User: The target is a bacterial anti-sigma factor antagonist, possibly a single domain of it, and the binder is an 87-residue minibinder.

Target sequence: MFNTMRIEIEAPTSAGQAVIQLHGKLDANTTMIVEQTLLSEIAAGQKHLVIDCANMDFISSAGLKALIMAIKKTKVFGGTITLVALQKNVKDVLDMSGLLPLFIIQDTRAGTAK

Starting binder: SIKERRKALVEELVAVLREDQTEVLRERGVSEEETKKAVETSLDRFRRFVDIKTGEKDPKKRREAVKDFIKSFVDNVYDIYLLLKNN

Co-folded model of the target and the binder:
């Protein structure tokens, strides 16, 4: 199915963190729109992103590109990216790829002031 | 046995990944010591997760997905190395 990703951008938390919800699959069909969304938020001055992954049920090798590009840009601005509520299959892929240490990993938003 | 053939196939894929990642890092000027460390860390992760489901139930399509991950891991190894080094 084309474009199986819905992206919801929330108003910043009381701690000033941008919260972005990903719904669906991060794959070859969706990696570009996800990447562009994340990079645009960082370029707009959001140094500390929270990505809510509770409803992201799949990531392919092509989807890894969006996360790599986002963390590269965040480091330029001295910021962080927090991944919240990663599903096991997605977390395993990120672990296998070596990406997990680059992110702050949390089970719930409670650690992000939400 | 099927388990023994799978292990042999995994080690063959590991050898390809080791060689290709090593080449990428050496071409970028990464020291021999840092190259070996980064590559062996990547291989340890790959061995642990090689059977990760990609959402494909068809064995042929699953093998193609694994090949796509190998290519991605080779393509990204230098970016990940730099990000981890500077973290």
């Amino acid at each position: 199915m084309f474009n199986t990703m819905r992206i919801e951008i929330e108003a910043p938390t009381s701690a000033g963190q941008a919260v972005i919800q990903l719904h669906g699959k991060l794959d070859a069909n969706t990696t570009m729109i996800v990447e562009q969304t994340l990079l645009s938020e960082i370029a707009a001055g959001q140094k500390h992103l929270v990505i809510d992954c509770a409803n992201m049920d799949f990531i392919s090798s092509a989807g890894l590109k969006a996360l790599i590009m986002a963390i590269k840009k965040t480091k330029v601005f001295g910021g962080t990216i927090t991944l919240v509520a990663l599903q096991k299959n997605v977390k395993d892929v990120l672990d296998m790829s070596g990406l997990l240490p680059l992110f702050i990993i949390q089970d719930t938003r409670a650690g992000t002031a939400k | 046995s099927i388990k023994e053939r799978r292990k042999a196939l995994v080690e063959e894929l590991v050898a390809v990944l080791r060689e290709d990642q090593t080449e990428v890092l050496r071409e970028r000027g990464v020291s021999e010591e840092e190259t070996k460390k980064a590559v062996e860390t990547s291989l340890d992760r790959f061995r642990r997760f090689v059977d990760i489901k990609t959402g494909e139930k068809d064995p042929k399509k699953r093998r193609e997905a694994v090949k796509d991950f190998i290519k991605s891991f080779v393509d990204n190894v230098y970016d990940i190395y730099l990000l981890l080094k500077n973290n």

What site does the binder address?

Reply: A mostly helical surface, where the target's nonpolar I68, V93, M96, L99 and L102 lie alongside charged K72, K75 and D95. The binder meets it mainly with helices 2 and 3. Every structure and outcome here is computed, and nothing is measured in a laboratory.

User: Each step alters the parent sequence, meaning the best binder so far. What does R45→E do?

Reply: It comes out behind in the prediction. On helix 2, arginine hydrogen-bonds to the target's D95 backbone and rests against M96 and G98. With glutamate, the binder has no reliable placement, perhaps because the shorter side chain cannot donate that bond.

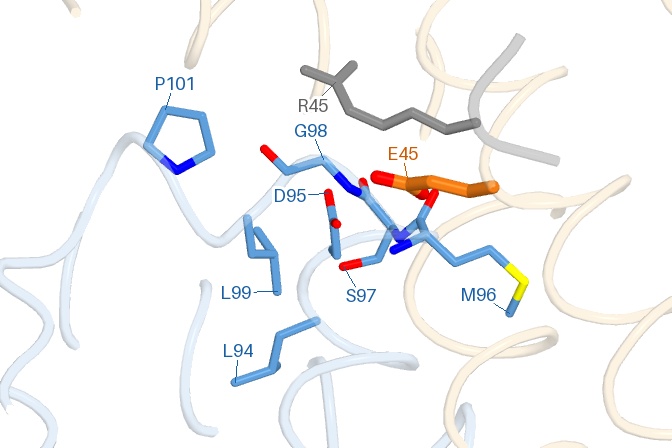
R45→E on the parent's pose near target D95, M96 and G98, with the old side chain gray, the new one orange and target residues blue. Throughout, dashed lines are the polar contacts of just the one model drawn; only those that persist from model to model count as bonds in the text.

User: And F46→T?

Reply: This step lands far behind, with an uncertain pose. The helix 2 phenylalanine only grazes target M96, so its contacts do not explain the loss. It may support the binder's own fold.

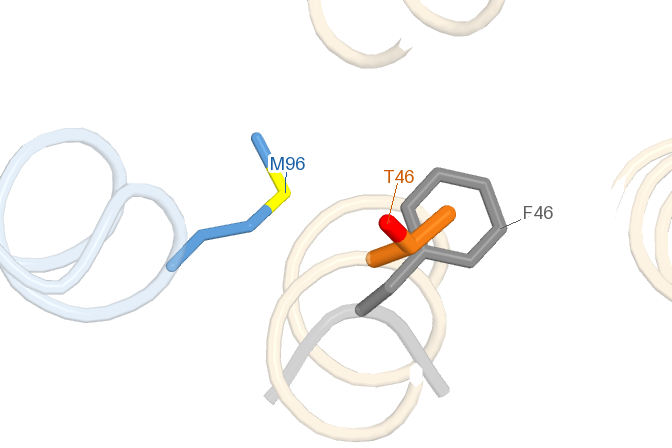
F46→T overlaid on the parent's pose, beside target M96.

User: What about R45→K + G55→S?

Reply: The prediction puts the pair far behind and settles on no clear complex. Both sit on helix 2, where R45 bonds to the target's D95 backbone and G55 just brushes target F58. This step cannot separate their effects.

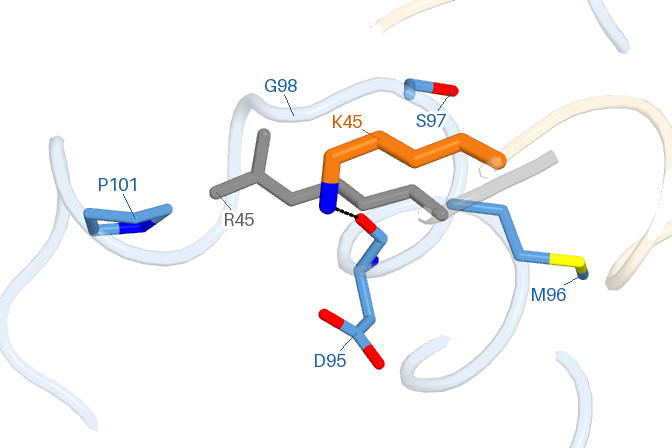
R45→K near target D95, M96 and G98.

User: How does R48→Y fare?

Reply: It comes out far behind. This helix 2 arginine forms a salt bridge with target D95, which neutral tyrosine cannot replace. That may be why the binder's placement becomes unreliable.

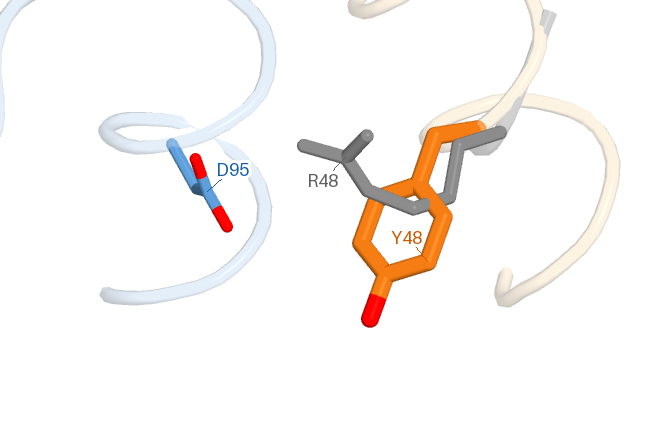
R48→Y on the parent's pose, beside target D95.

User: What happens with I52→V?

Reply: Valine falls far behind in the prediction, leaving the pose unresolved. The isoleucine on helix 2 leans against target M96, and a side chain one carbon smaller may fill that space poorly.

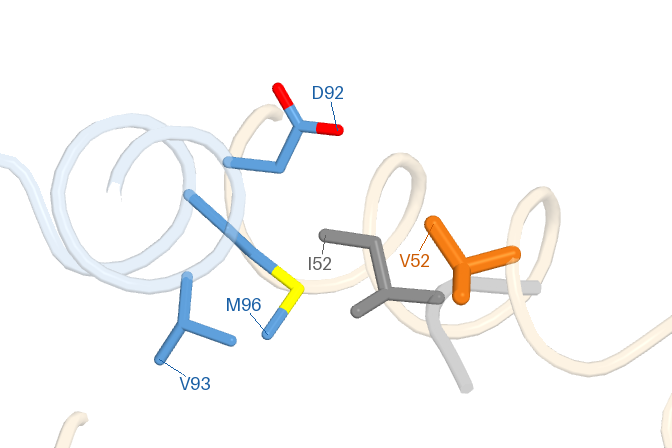
I52→V on the parent's pose, with target D92, V93 and M96.

User: And F73→L + L84→M?

Reply: They come out about level, so the parent sequence stays. On helix 3, F73 touches target M96 and S97, while leucine keeps only S97. Methionine at 84 meets target P101 and L102 just as leucine does. Together, these nonpolar exchanges appear tolerated.

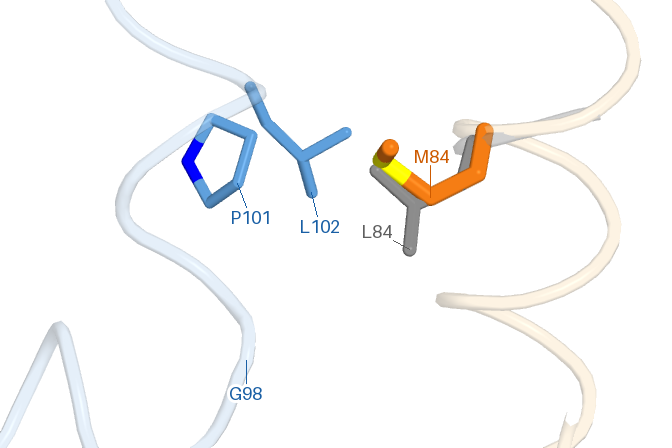
L84→M beside target G98, P101 and L102.

User: What does G55→A + N87→D give?

Reply: A design far behind in the prediction, without a dependable pose. Binder G55 has little contact, but N87, at the binder's tip, hydrogen-bonds to target K75. Aspartate could in principle pair with that lysine, so the contacts offer no clear explanation, and either substitution could be responsible.

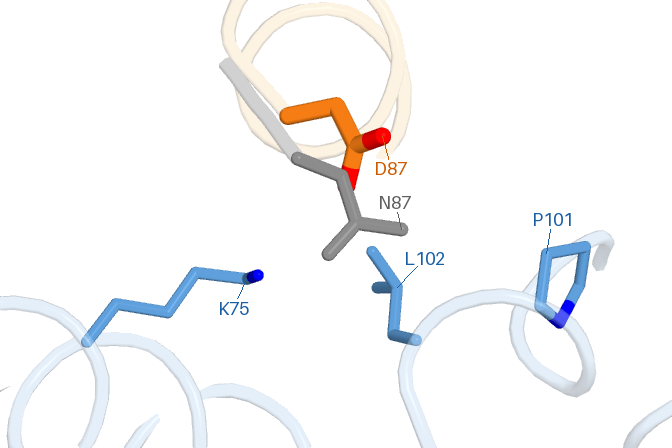
N87→D near target K75, P101 and L102.

User: How about I80→P + L83→I?

Reply: This pair comes out behind. In the parent's helix 3, I80 touches target L99, and L83 lies against target K72, K75 and L102. The variant sits differently, with neither new residue in consistent contact. Proline may disrupt the helix, though its effect is not isolated.

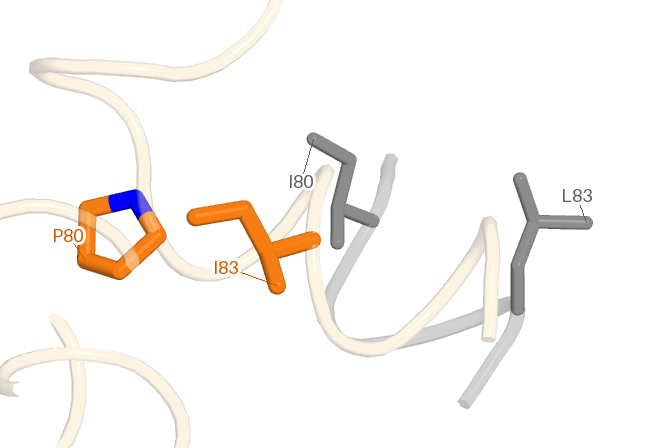
I80→P + L83→I, with the parent binder overlaid on the new pose.

User: What does I52→F do?

Reply: It ends up far behind in the prediction. Isoleucine's contact with target M96 gives way to an uncertain pose. Since valine also loses, this parent seems sensitive to side-chain shape here.

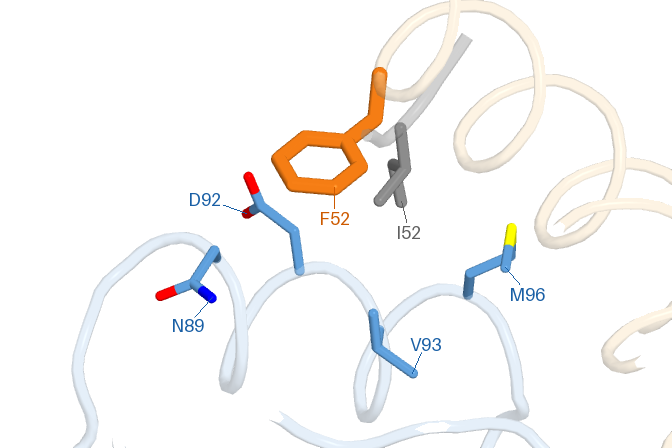
I52→F on the parent's pose, near target N89, D92, V93 and M96.

User: And F69→Y?

Reply: Tyrosine comes out behind. The helix 3 phenylalanine nestles against target S60, S61 and V93, whereas tyrosine holds no lasting contact in an altered pose. Its added hydroxyl may be hard to accommodate there.

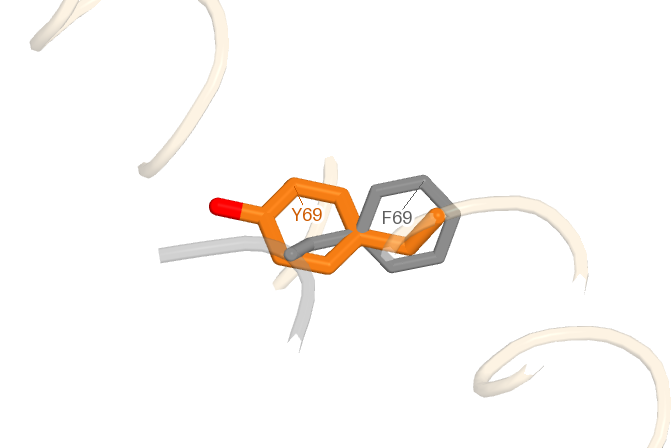
F69→Y, with the parent binder superimposed on the new pose.

User: What about R45→K alone?

Reply: The prediction places it far behind, with no trustworthy pose, so lysine is enough for a large loss without G55→S. It keeps the positive charge yet loses more than glutamate, so charge alone is no explanation. Arginine's shape and hydrogen bonding near target D95, M96 and G98 may be what both lack.

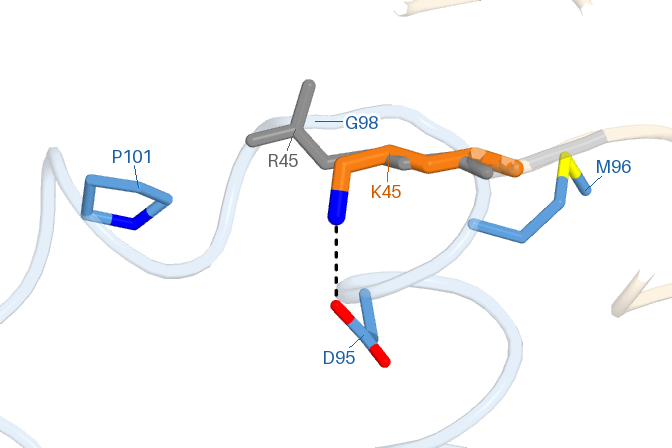
R45→K beside target D95, M96, G98 and P101.

User: How does I80→N fare?

Reply: Far behind in the prediction. Isoleucine offers target L99 a nonpolar partner, while with asparagine the complex is poorly defined. A small polar amide probably suits that greasy surface badly.

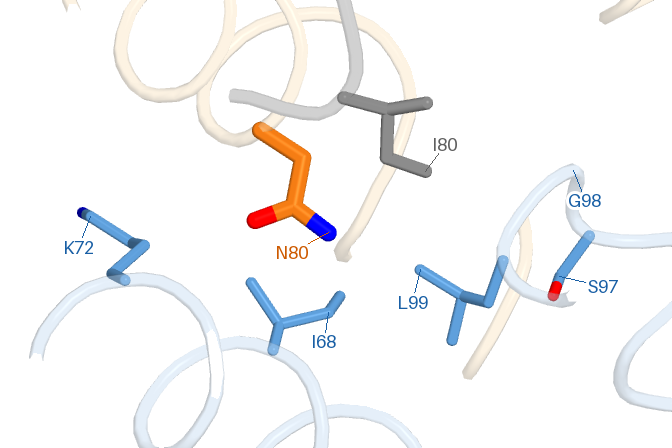
I80→N on the parent's pose, near target I68, K72 and L99.

User: What happens with I2→T + S72→F?

Reply: The pair comes out ahead and becomes the parent sequence. On helix 3, serine hardly reaches target S61 and L64, while phenylalanine covers both, plus I68 and S97. Elsewhere, binder N76 gains a hydrogen bond to target K65, binder I80 reaches target I68, and binder N87 bonds to the target's P101 backbone. Position 2, on helix 1, has no stable target contact either way. The ring is therefore the likelier cause, though this step does not isolate it.

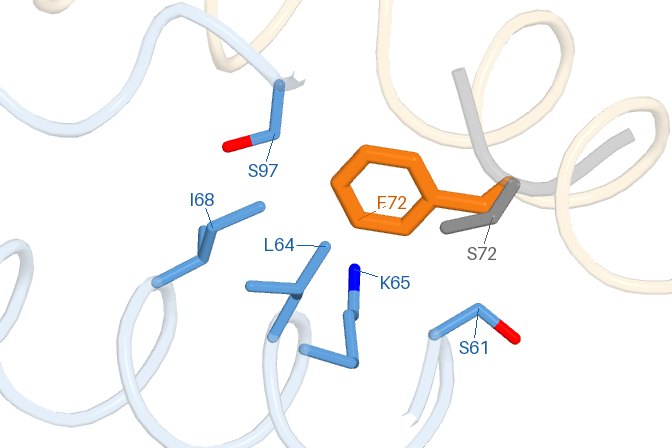
S72→F among target S61, L64, K65, I68 and S97.

User: And I52→F on this parent?

Reply: Now it comes out ahead in the prediction and is carried forward. Phenylalanine keeps the contact with target M96 and adds V93, although binder L83 loses touch with target I71. The same substitution loses heavily on the starting binder, so context matters. Perhaps binder F72 steadies a pose in which the larger side chain fits.

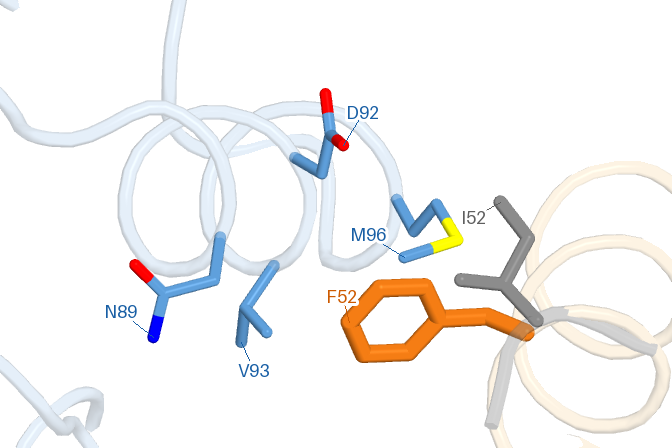
I52→F beside target N89, D92, V93 and M96.

User: What does F72→L do?

Reply: Leucine drops far behind. It keeps target L64 and I68 and adds K65, but gives up S61 and S97. Binder F52 picks up target D92, while binder R45 and R48 both lose target M96, and the salt bridge to target D95 disappears. Removing the ring seems to disturb helix 2 as well.

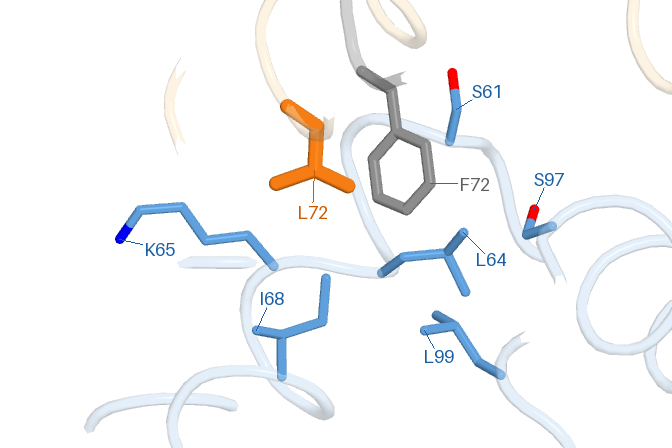
F72→L near target S61, L64, K65, I68 and S97.

User: And F72→I?

Reply: That also comes out far behind, here without a credible pose. Neither aliphatic replacement matches phenylalanine's span across target S61, L64, I68 and S97, suggesting that the broad, flat ring matters beyond being nonpolar.

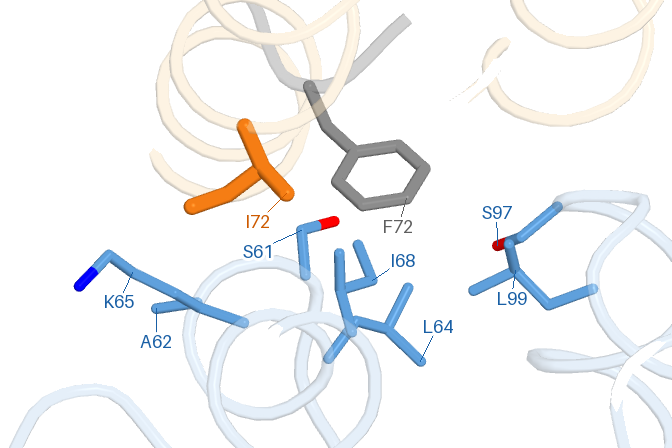
F72→I with target S61, L64, I68 and S97.

User: How about N76→W?

Reply: The prediction leaves it far behind. The helix 3 asparagine hydrogen-bonds to target K65 and touches I68. Tryptophan lies against target K65, I68 and M69 without that bond. Binder F69 gains target S60, but binder N87 loses its bond to the target's P101 backbone. The added bulk apparently does not repay the lost polar interactions.

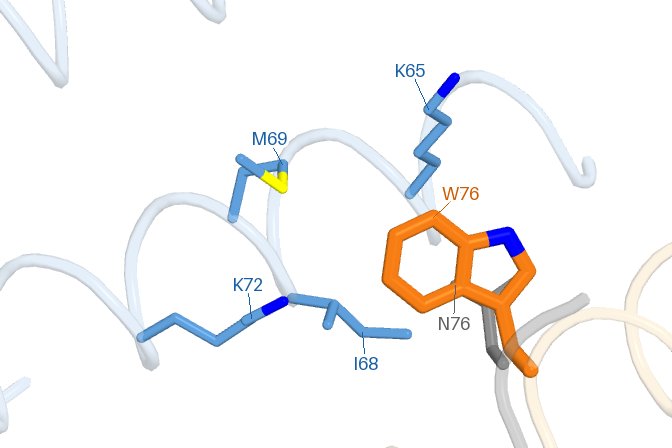
N76→W beside target K65, I68, M69 and K72.

User: What does L84→R give?

Reply: It comes out ahead in the prediction and joins the parent sequence. Leucine's contacts with target P101 and L102 are traded for a hydrogen bond to the target's G98 backbone. Binder N87 now touches target L102, while binder F73 loses target S97. Arginine's long reach to a backbone carbonyl plausibly outweighs the lost packing.

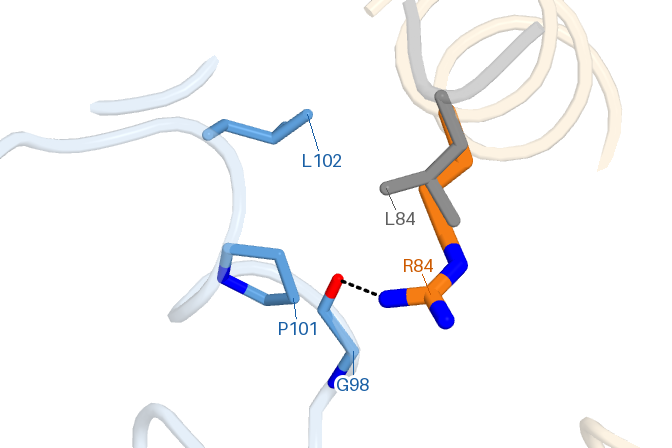
L84→R near target G98, P101 and L102.

User: Which design is best overall?

Reply: The one carrying I2→T + I52→F + S72→F + L84→R. It comes out far ahead of the start, with a confidently predicted interface.

Final binder: STKERRKALVEELVAVLREDQTEVLRERGVSEEETKKAVETSLDRFRRFVDFKTGEKDPKKRREAVKDFIKFFVDNVYDIYLLRKNN

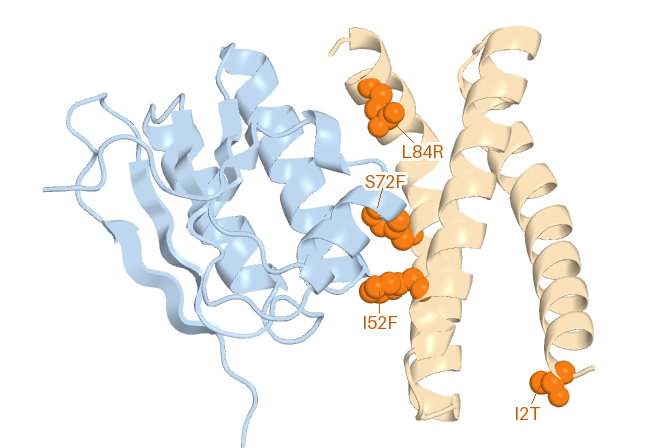
The final complex, with the target pale blue, the binder pale orange and side chains that differ from the start as orange spheres.

User: What does this target want from a binder?

Reply: The predictions favor a nonpolar center built on phenylalanines. Binder F69 and F72 cover the target around S61 and L64, and binder F52 meets target V93 and M96, though it helps only in the background containing T2 and F72. Aliphatic I80 and L83 extend the binder's coverage to target I68, L99 and L102.

Around that center, they favor specific polar partners: binder R45 beside target M96 and G98, R48 paired with target D95, and R84 bonded to the target's G98 backbone. The binder also retains a compact N76 against target I68, N87 bonded to target K75 and the P101 backbone, and an untested salt bridge from D79 to target K72.

They disfavor lysine or glutamate at binder position 45, threonine at 46, tyrosine at 48 or 69, valine at 52, leucine or isoleucine at 72, tryptophan at 76, and asparagine or probably proline at 80. Most of those losses arise on the starting binder, and position 52 shows that a predicted preference can reverse when the rest of the design changes.